Interviewer: The starting design is an antibody Fv against a predicted plasmid maintenance system antidote protein from Neptuniibacter.

The target sequence is MKILNGPPSVGEMIEELYLKPSRLDHSDAAEICQIDETLIGKIISGEEKIGYELAFKLAKGFNTTHSFWLNIQEDFDRADKGGSV

The starting Fv is VH: QVQLVQSGGGVVQPRRSLRLSCAASGFTFSDNPMHWVRQAPGKGLEWVAVILADSGRTYYADSVKGRFTVSRDNSKNTLYLQMNSLRAEDTSVYYCARLEFLGIRGIPLSPTLDTWGQGTLVTVSS VL: QPVLTQPPSASGSPGQRVTISCSGSSSNINYNSANWYQQLPGTAPKLLIYSGSKRLSGVPDRFSGSKSGTSASLAISGLQSEDEAVYYCAALYSSGGIELVFGGGTKLTVL

Modelled complex:
């Protein structure tokens, strides 16, 4: 689930920051990251959380550190669980 | 060629408003996230805001949240920054910049601010 | 807002090599996608290096970038008087939203 007023999800980062500006689709992301296209779709929708293996594949595909993706997932999960302030 | 031409700056009193414009040409404007970056006199670059291409979602630096609104009109190829409740510390040259994804053929892409406008000075003084 | 740390100044004589560092303490910063910008006096910044180490077309090969998990570095070899400028590193920051973080800038003086 995306939090509209909170930090971006991994899926939002992939779709809005990487794919759409570079005019790529989910099939391209799958090829670039060497991740099955169905699984890419689940990561983007938020149905699949990323762990170390997926973080390394995203990092290799999008030329990031793996911790970049893990930290995005952690920040999103913290905010998604979050109590009101 | 790819070009960002800015307008709308000037001198304004504190607590007043100003709208900056950034006219784009030479590319499909609707494809790219657009950024605002500012630079106070004699200081470094400070990221201000971004508007995403597809979703139109916006993100802001803490220093401007609630006061500044970034928007775009894709039919006019124009990016805007609405600056409300201006403060002296908002005095800066404001740059618009295009986020573009650069890469070597077959190599994973990297997001960059590859094209910048010429800058627009905003001076907030009493 | 997070900060990338650069030395405030650097200098070298013509022909020498100068290295400018860029580091931060946060793992939220994507150093692999670090960019370097050159800003000549009175002008907008210009992209030099993207992806930590890739030169933009038209940038002389005496400019080079390198990166590690916690830092990025710009090197300028064969220093020339026209290299006198302020150099900024920038990277994506993954906390609190989608944010681009700039270093404080390094003023390079050619002696």

How does it sit?

Designer: The structures and binding outcomes here are all computed, not measured. HC and LC mark the binder's heavy and light chains, each numbered sequentially. The HC loops meet a charged stretch of the target, including Glu12, Glu16, Lys20 and Arg23, and reach Tyr18 and Pro21. The LC loops cover target Asn63, Thr64, Phe68 and Asn71, while LC Ile98 rests against target Pro8, Met13 and Leu17. This is our first template, the best design so far, on which variants are built.

Interviewer: Is binding worse or better with HC p.Leu52Arg?

Designer: Worse, by prediction. In CDR-H2, leucine lies against target Glu16. Arginine might seem a natural partner for glutamate, but the variant has no reliable modelled placement, so contacts cannot explain the loss.

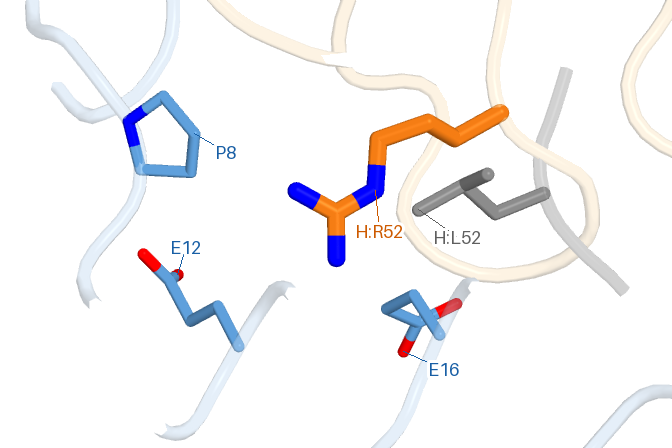
HC p.Leu52Arg, with the old side chain gray, the new one orange, and target Pro8, Glu12 and Glu16 blue. Only one of the repeated predictions is pictured each time, with dashes for its possible hydrogen bonds; only those that persist from model to model count as bonds in the text.

Interviewer: What does HC p.Glu100Gln do to binding?

Designer: Nothing notable; predicted binding holds steady. This CDR-H3 position loses its charge and its salt bridge to target Arg23. HC Thr28 gains a hydrogen bond to that arginine, which may compensate.

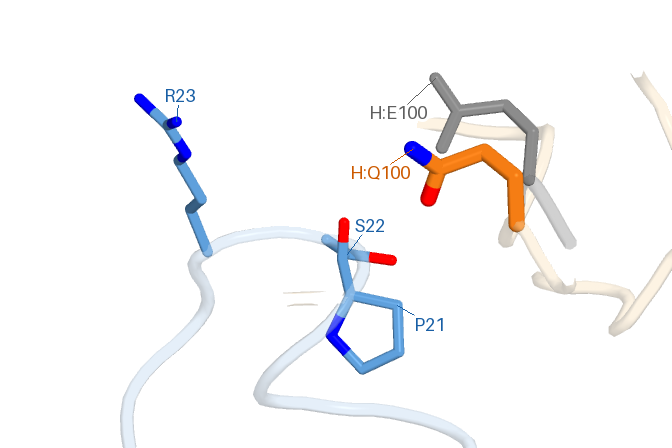
HC p.Glu100Gln beside target Pro21, Ser22 and Arg23.

Interviewer: Is HC p.Ser55Tyr likely to make the binder stickier?

Designer: No, it is predicted to be unchanged. A backbone hydrogen bond to target Glu16 gives way to tyrosine leaning on target Lys2, apparently an even trade.

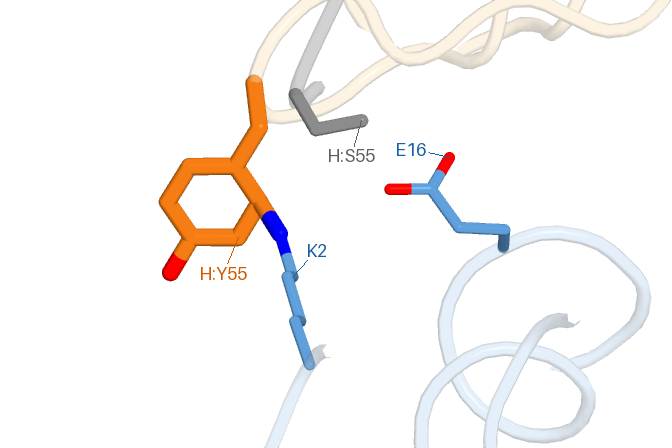
HC p.Ser55Tyr with target Lys2 and Glu16.

Interviewer: How should HC p.Arg57Lys/p.Tyr59Arg rank against the template?

Designer: Level with it in predicted binding. Lysine keeps the positive charge and the salt bridge to target Glu12, adding contacts with target Pro7 and Pro8. HC position 59 only grazes the target either way.

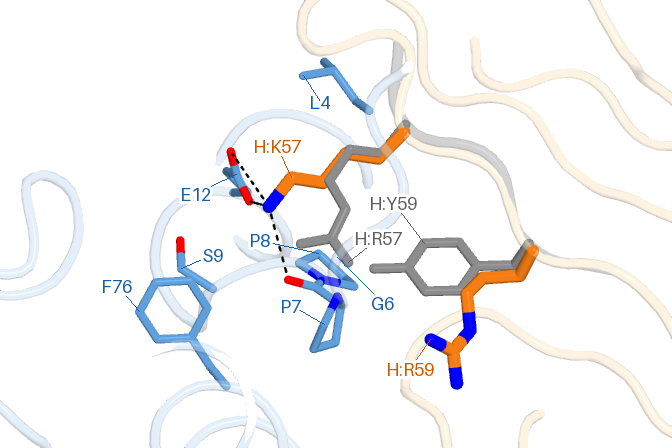
HC p.Arg57Lys/p.Tyr59Arg near target Pro7, Pro8 and Glu12, with the old binder laid onto the new pose.

Interviewer: Does LC p.Ser33Tyr/p.Ile98Asn hold on more tightly?

Designer: Seemingly not; its predicted grip loosens greatly. In the template, LC Ser33 hydrogen-bonds to the backbone of target Asn63, and LC Ile98 covers a hydrophobic patch. Polar asparagine plausibly suits that patch poorly, but the variant cannot be placed reliably, and either substitution could contribute.

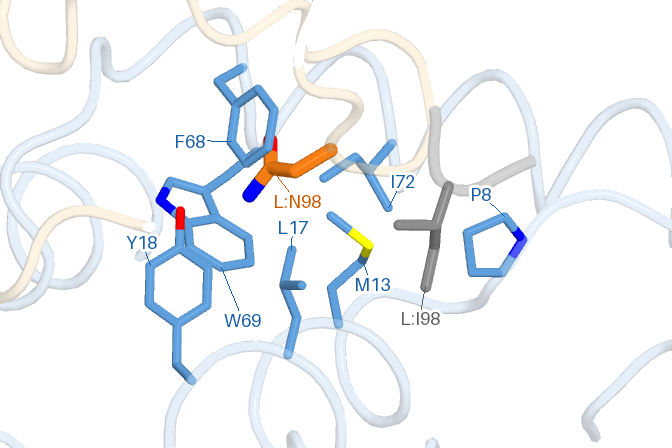
LC p.Ile98Asn near target Pro8, Met13 and Leu17, with the variant laid onto the earlier design's pose.

Interviewer: Is binding worse or better with LC p.Asn30Gly/p.Ser33Tyr?

Designer: Neither; the prediction is about the same. In CDR-L1, glycine gives up most of asparagine's contact with target Thr64, Thr65 and Phe68, while tyrosine lies against target Asn63 and hydrogen-bonds to it. These effects may cancel. Since tyrosine is tolerated here, LC p.Ile98Asn is the likelier cause of the previous loss.

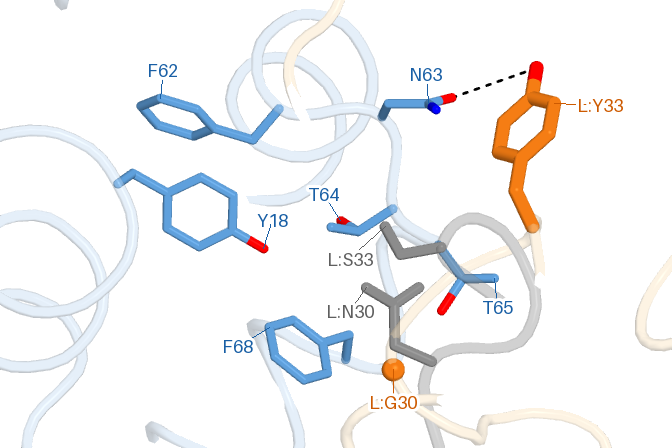
LC p.Asn30Gly/p.Ser33Tyr with target Asn63, Thr64, Thr65 and Phe68.

Interviewer: What does HC p.Asp31Asn do to binding?

Designer: Computed binding holds steady. This CDR-H1 residue exchanges a salt bridge with target Arg23 for contact with target Lys20, so that bridge seems replaceable.

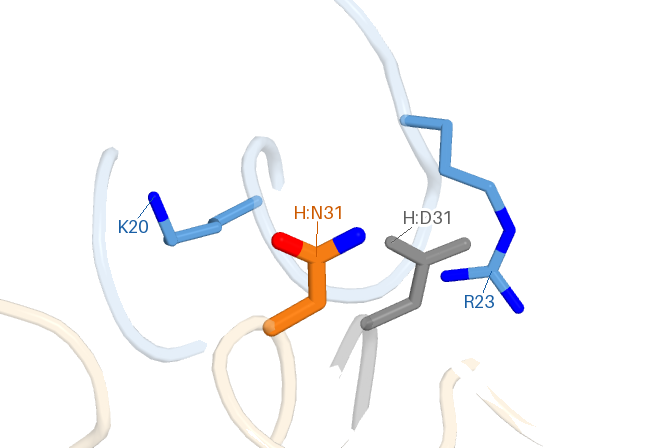
HC p.Asp31Asn beside target Lys20 and Arg23.

Interviewer: Is HC p.Arg57Gly likely to make the binder stickier?

Designer: No, it is expected to be less sticky. Glycine removes the side chain that lies along target Glu12 and pairs with its charge. No dependable pose emerges, but the earlier tolerance of lysine suggests that a long, positive side chain matters here.

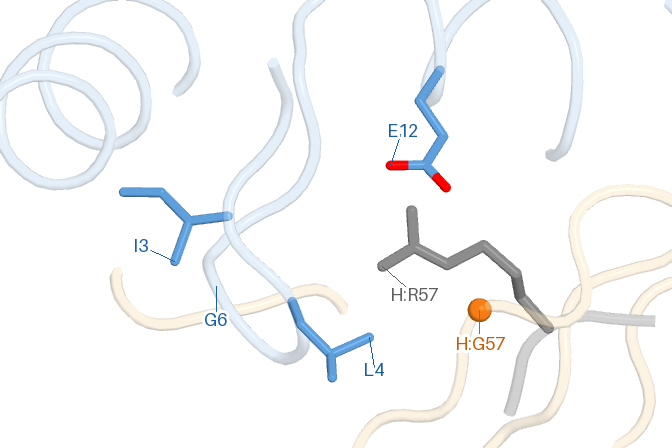
HC p.Arg57Gly with target Ile3, Leu4, Gly6 and Glu12.

Interviewer: Where does LC p.Gly97Leu rank against the template?

Designer: Below it, in the prediction. This CDR-L3 glycine just brushes target Pro7 and Pro8. Leucine might crowd them or restrict the loop's backbone, though the variant's placement is too uncertain to tell.

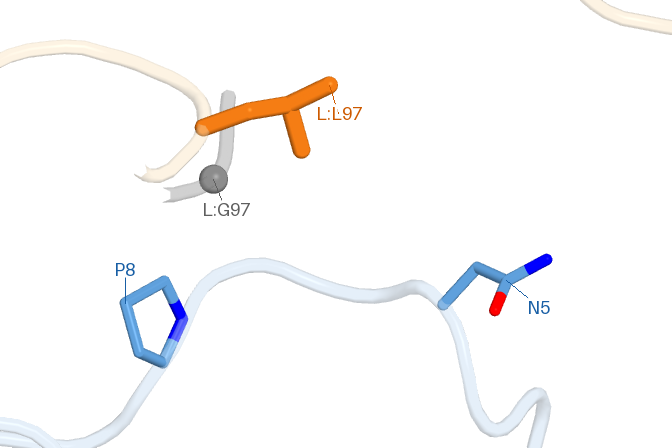
LC p.Gly97Leu near target Asn5 and Pro8.

Interviewer: Does HC p.Leu52Tyr hold on more tightly?

Designer: Seemingly not; its modelled grip stays similar. Tyrosine rests against target Glu16 as leucine does, so an uncharged ring can apparently stand in where arginine cannot. The starting design remains the template.

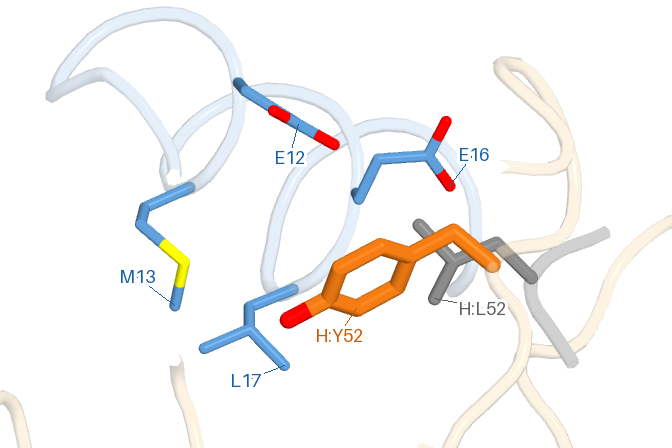
HC p.Leu52Tyr with target Glu12, Met13, Glu16 and Leu17.

Interviewer: Is binding worse or better with HC p.Asn32His/p.Asp54Ser?

Designer: Better, by prediction, and this becomes the template. HC position 54 trades its salt bridge with target Lys20 for a backbone hydrogen bond to target Glu16. HC position 32 stays at the fringe, with histidine skimming target Pro21 as well as Arg23. Removing a negative charge near target Glu16 may help, but neither substitution is tested alone.

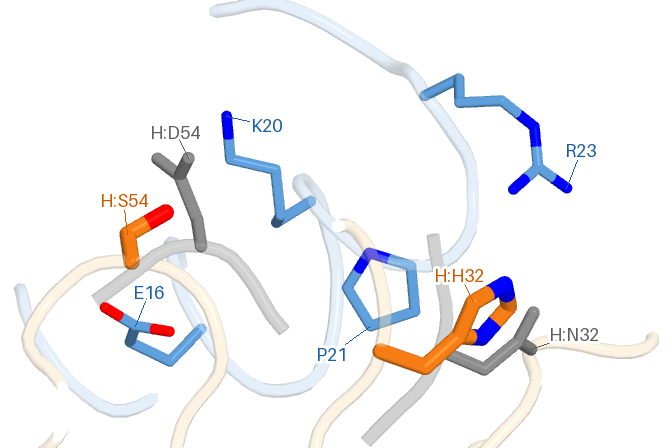
HC p.Asn32His/p.Asp54Ser with target Glu16, Lys20, Pro21 and Arg23.

Interviewer: What does HC p.Pro33Val do to binding on this new template?

Designer: Nothing notable is predicted. Proline sits against target Pro21, whereas valine makes only glancing contact with target Glu16. The proline's contact therefore seems dispensable.

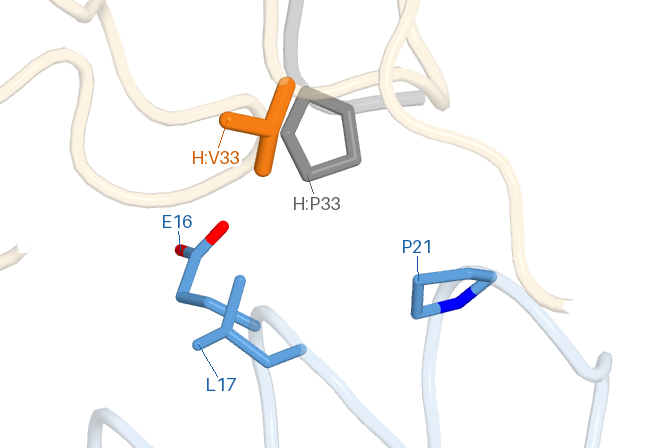
HC p.Pro33Val near target Glu16, Leu17 and Pro21.

Interviewer: Is HC p.Arg57Tyr/LC p.Ser33Lys likely to make the binder stickier?

Designer: No, it is predicted to be less sticky. Tyrosine lies along target Gly6, Pro7 and Pro8 but loses arginine's salt bridge to target Glu12. The pose shifts, and HC Leu52 and Tyr59 also lose their contacts with that glutamate. Lysine keeps serine's hydrogen bond to the target Asn63 backbone and adds bonding to that of Phe62. The loss around target Glu12 fits the HC p.Arg57Gly result, although the LC substitution may contribute.

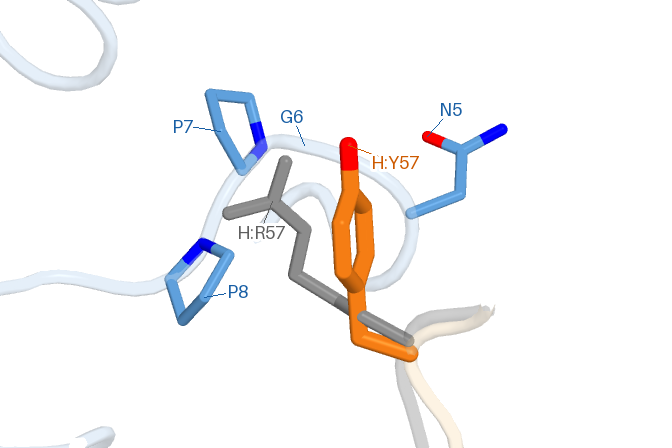
HC p.Arg57Tyr near target Gly6, Pro7 and Pro8, with the old binder laid onto the new pose.

Interviewer: How should HC p.Leu52Asp rank against the template?

Designer: Below it in computed binding. In this template, leucine touches target Glu12 and Glu16. Aspartate would bring a negative charge close to both, so repulsion is a reasonable inference, though there is no trustworthy pose to confirm it.

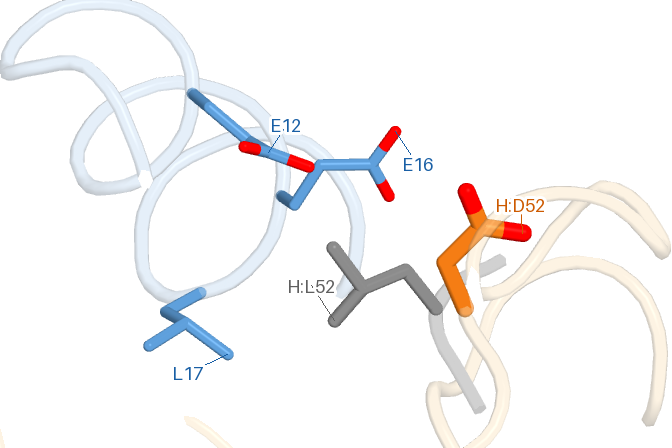
HC p.Leu52Asp near target Glu12, Glu16 and Leu17, with the variant laid onto the earlier design's pose.

Interviewer: Does HC p.Phe101Val hold on more tightly?

Designer: Seemingly yes; its predicted grip is far tighter, and it becomes the template. In the preceding template, this CDR-H3 phenylalanine rests only against target Ser22, while valine nestles against Tyr18, Pro21 and Ser22. A compact hydrophobic side chain apparently fits this helical surface better than a large ring.

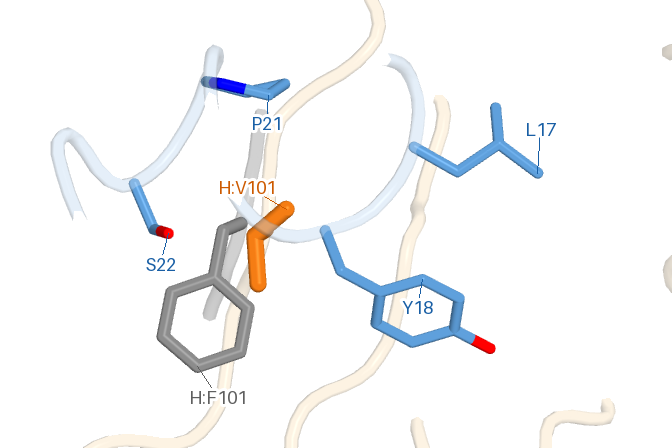
HC p.Phe101Val with target Leu17, Tyr18, Pro21 and Ser22.

Interviewer: Is binding worse or better with HC p.Arg105Leu/p.Leu109Pro?

Designer: Neither; predicted binding is about the same. HC position 105 has no persistent target contact with either residue. At HC position 109, proline keeps leucine's contact with target Phe62 and adds Tyr18 and Ile32. Broader contact brings no clear gain, and the template stays.

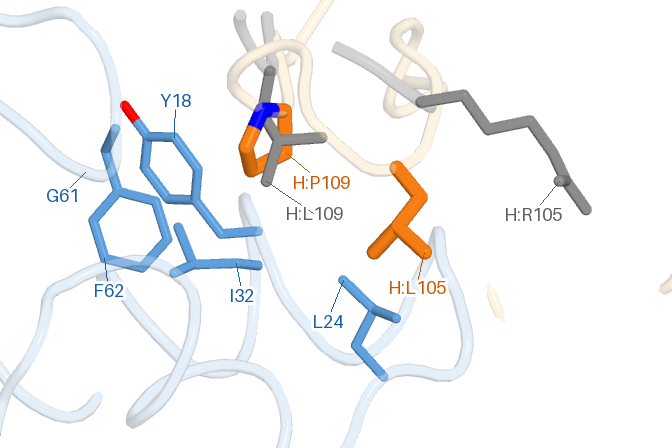
HC p.Arg105Leu/p.Leu109Pro with target Tyr18, Ile32 and Phe62.

Interviewer: What does HC p.Leu52Ile do to binding?

Designer: It greatly weakens predicted binding. Isoleucine keeps the contact with target Glu16 but loses Glu12. HC Ala53 and Ser55 lose backbone hydrogen bonds to target Glu16, and HC Asp31 loses a salt bridge to target Lys20. Unlike leucine and the tolerated tyrosine, isoleucine branches right next to the backbone, which may disturb the loop's fit.

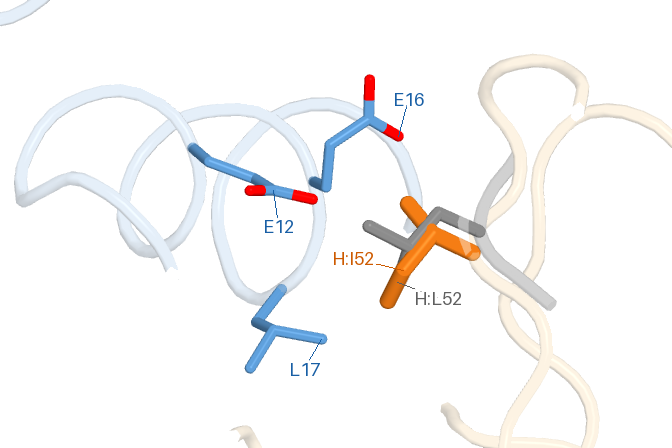
HC p.Leu52Ile beside target Glu12, Glu16 and Leu17.

Interviewer: Which design is best overall?

Designer: The one carrying HC p.Asn32His/p.Asp54Ser/p.Phe101Val, with LC unchanged. It is predicted to bind far better than the start, and its interface is modelled with confidence.

Its sequence is VH: QVQLVQSGGGVVQPRRSLRLSCAASGFTFSDHPMHWVRQAPGKGLEWVAVILASSGRTYYADSVKGRFTVSRDNSKNTLYLQMNSLRAEDTSVYYCARLEVLGIRGIPLSPTLDTWGQGTLVTVSS VL: QPVLTQPPSASGSPGQRVTISCSGSSSNINYNSANWYQQLPGTAPKLLIYSGSKRLSGVPDRFSGSKSGTSASLAISGLQSEDEAVYYCAALYSSGGIELVFGGGTKLTVL

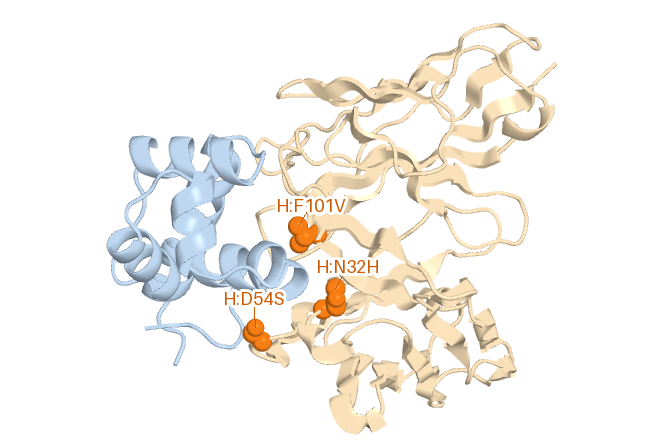
The whole final complex, with the target pale blue, the binder pale orange and the side chains that differ from the start as orange spheres.

Interviewer: What does this target want from a binder?

Designer: The predictions favor a compact hydrophobic side chain at HC position 101, with valine fitting against target Tyr18, Pro21 and Ser22. Around target Glu12 and Glu16, they favor leucine at HC 52, a long positive side chain at HC 57, and a CDR-H2 backbone placed to hydrogen-bond with Glu16. Histidine at HC 32 and serine at HC 54 are supported as a pair.

On LC, they favor keeping Gly97 and probably hydrophobic Ile98 against target Pro8, Met13 and Leu17. LC Asn28, Asn32 and Ser33 supply hydrogen bonds around target Asn63, Thr64 and Asn71, though their individual importance is untested.

They argue against either charge or isoleucine at HC 52, losing the positive charge at HC 57, and bulk at LC 97. Individual salt bridges to target Arg23 appear replaceable, whereas the one to target Glu12 looks worth preserving.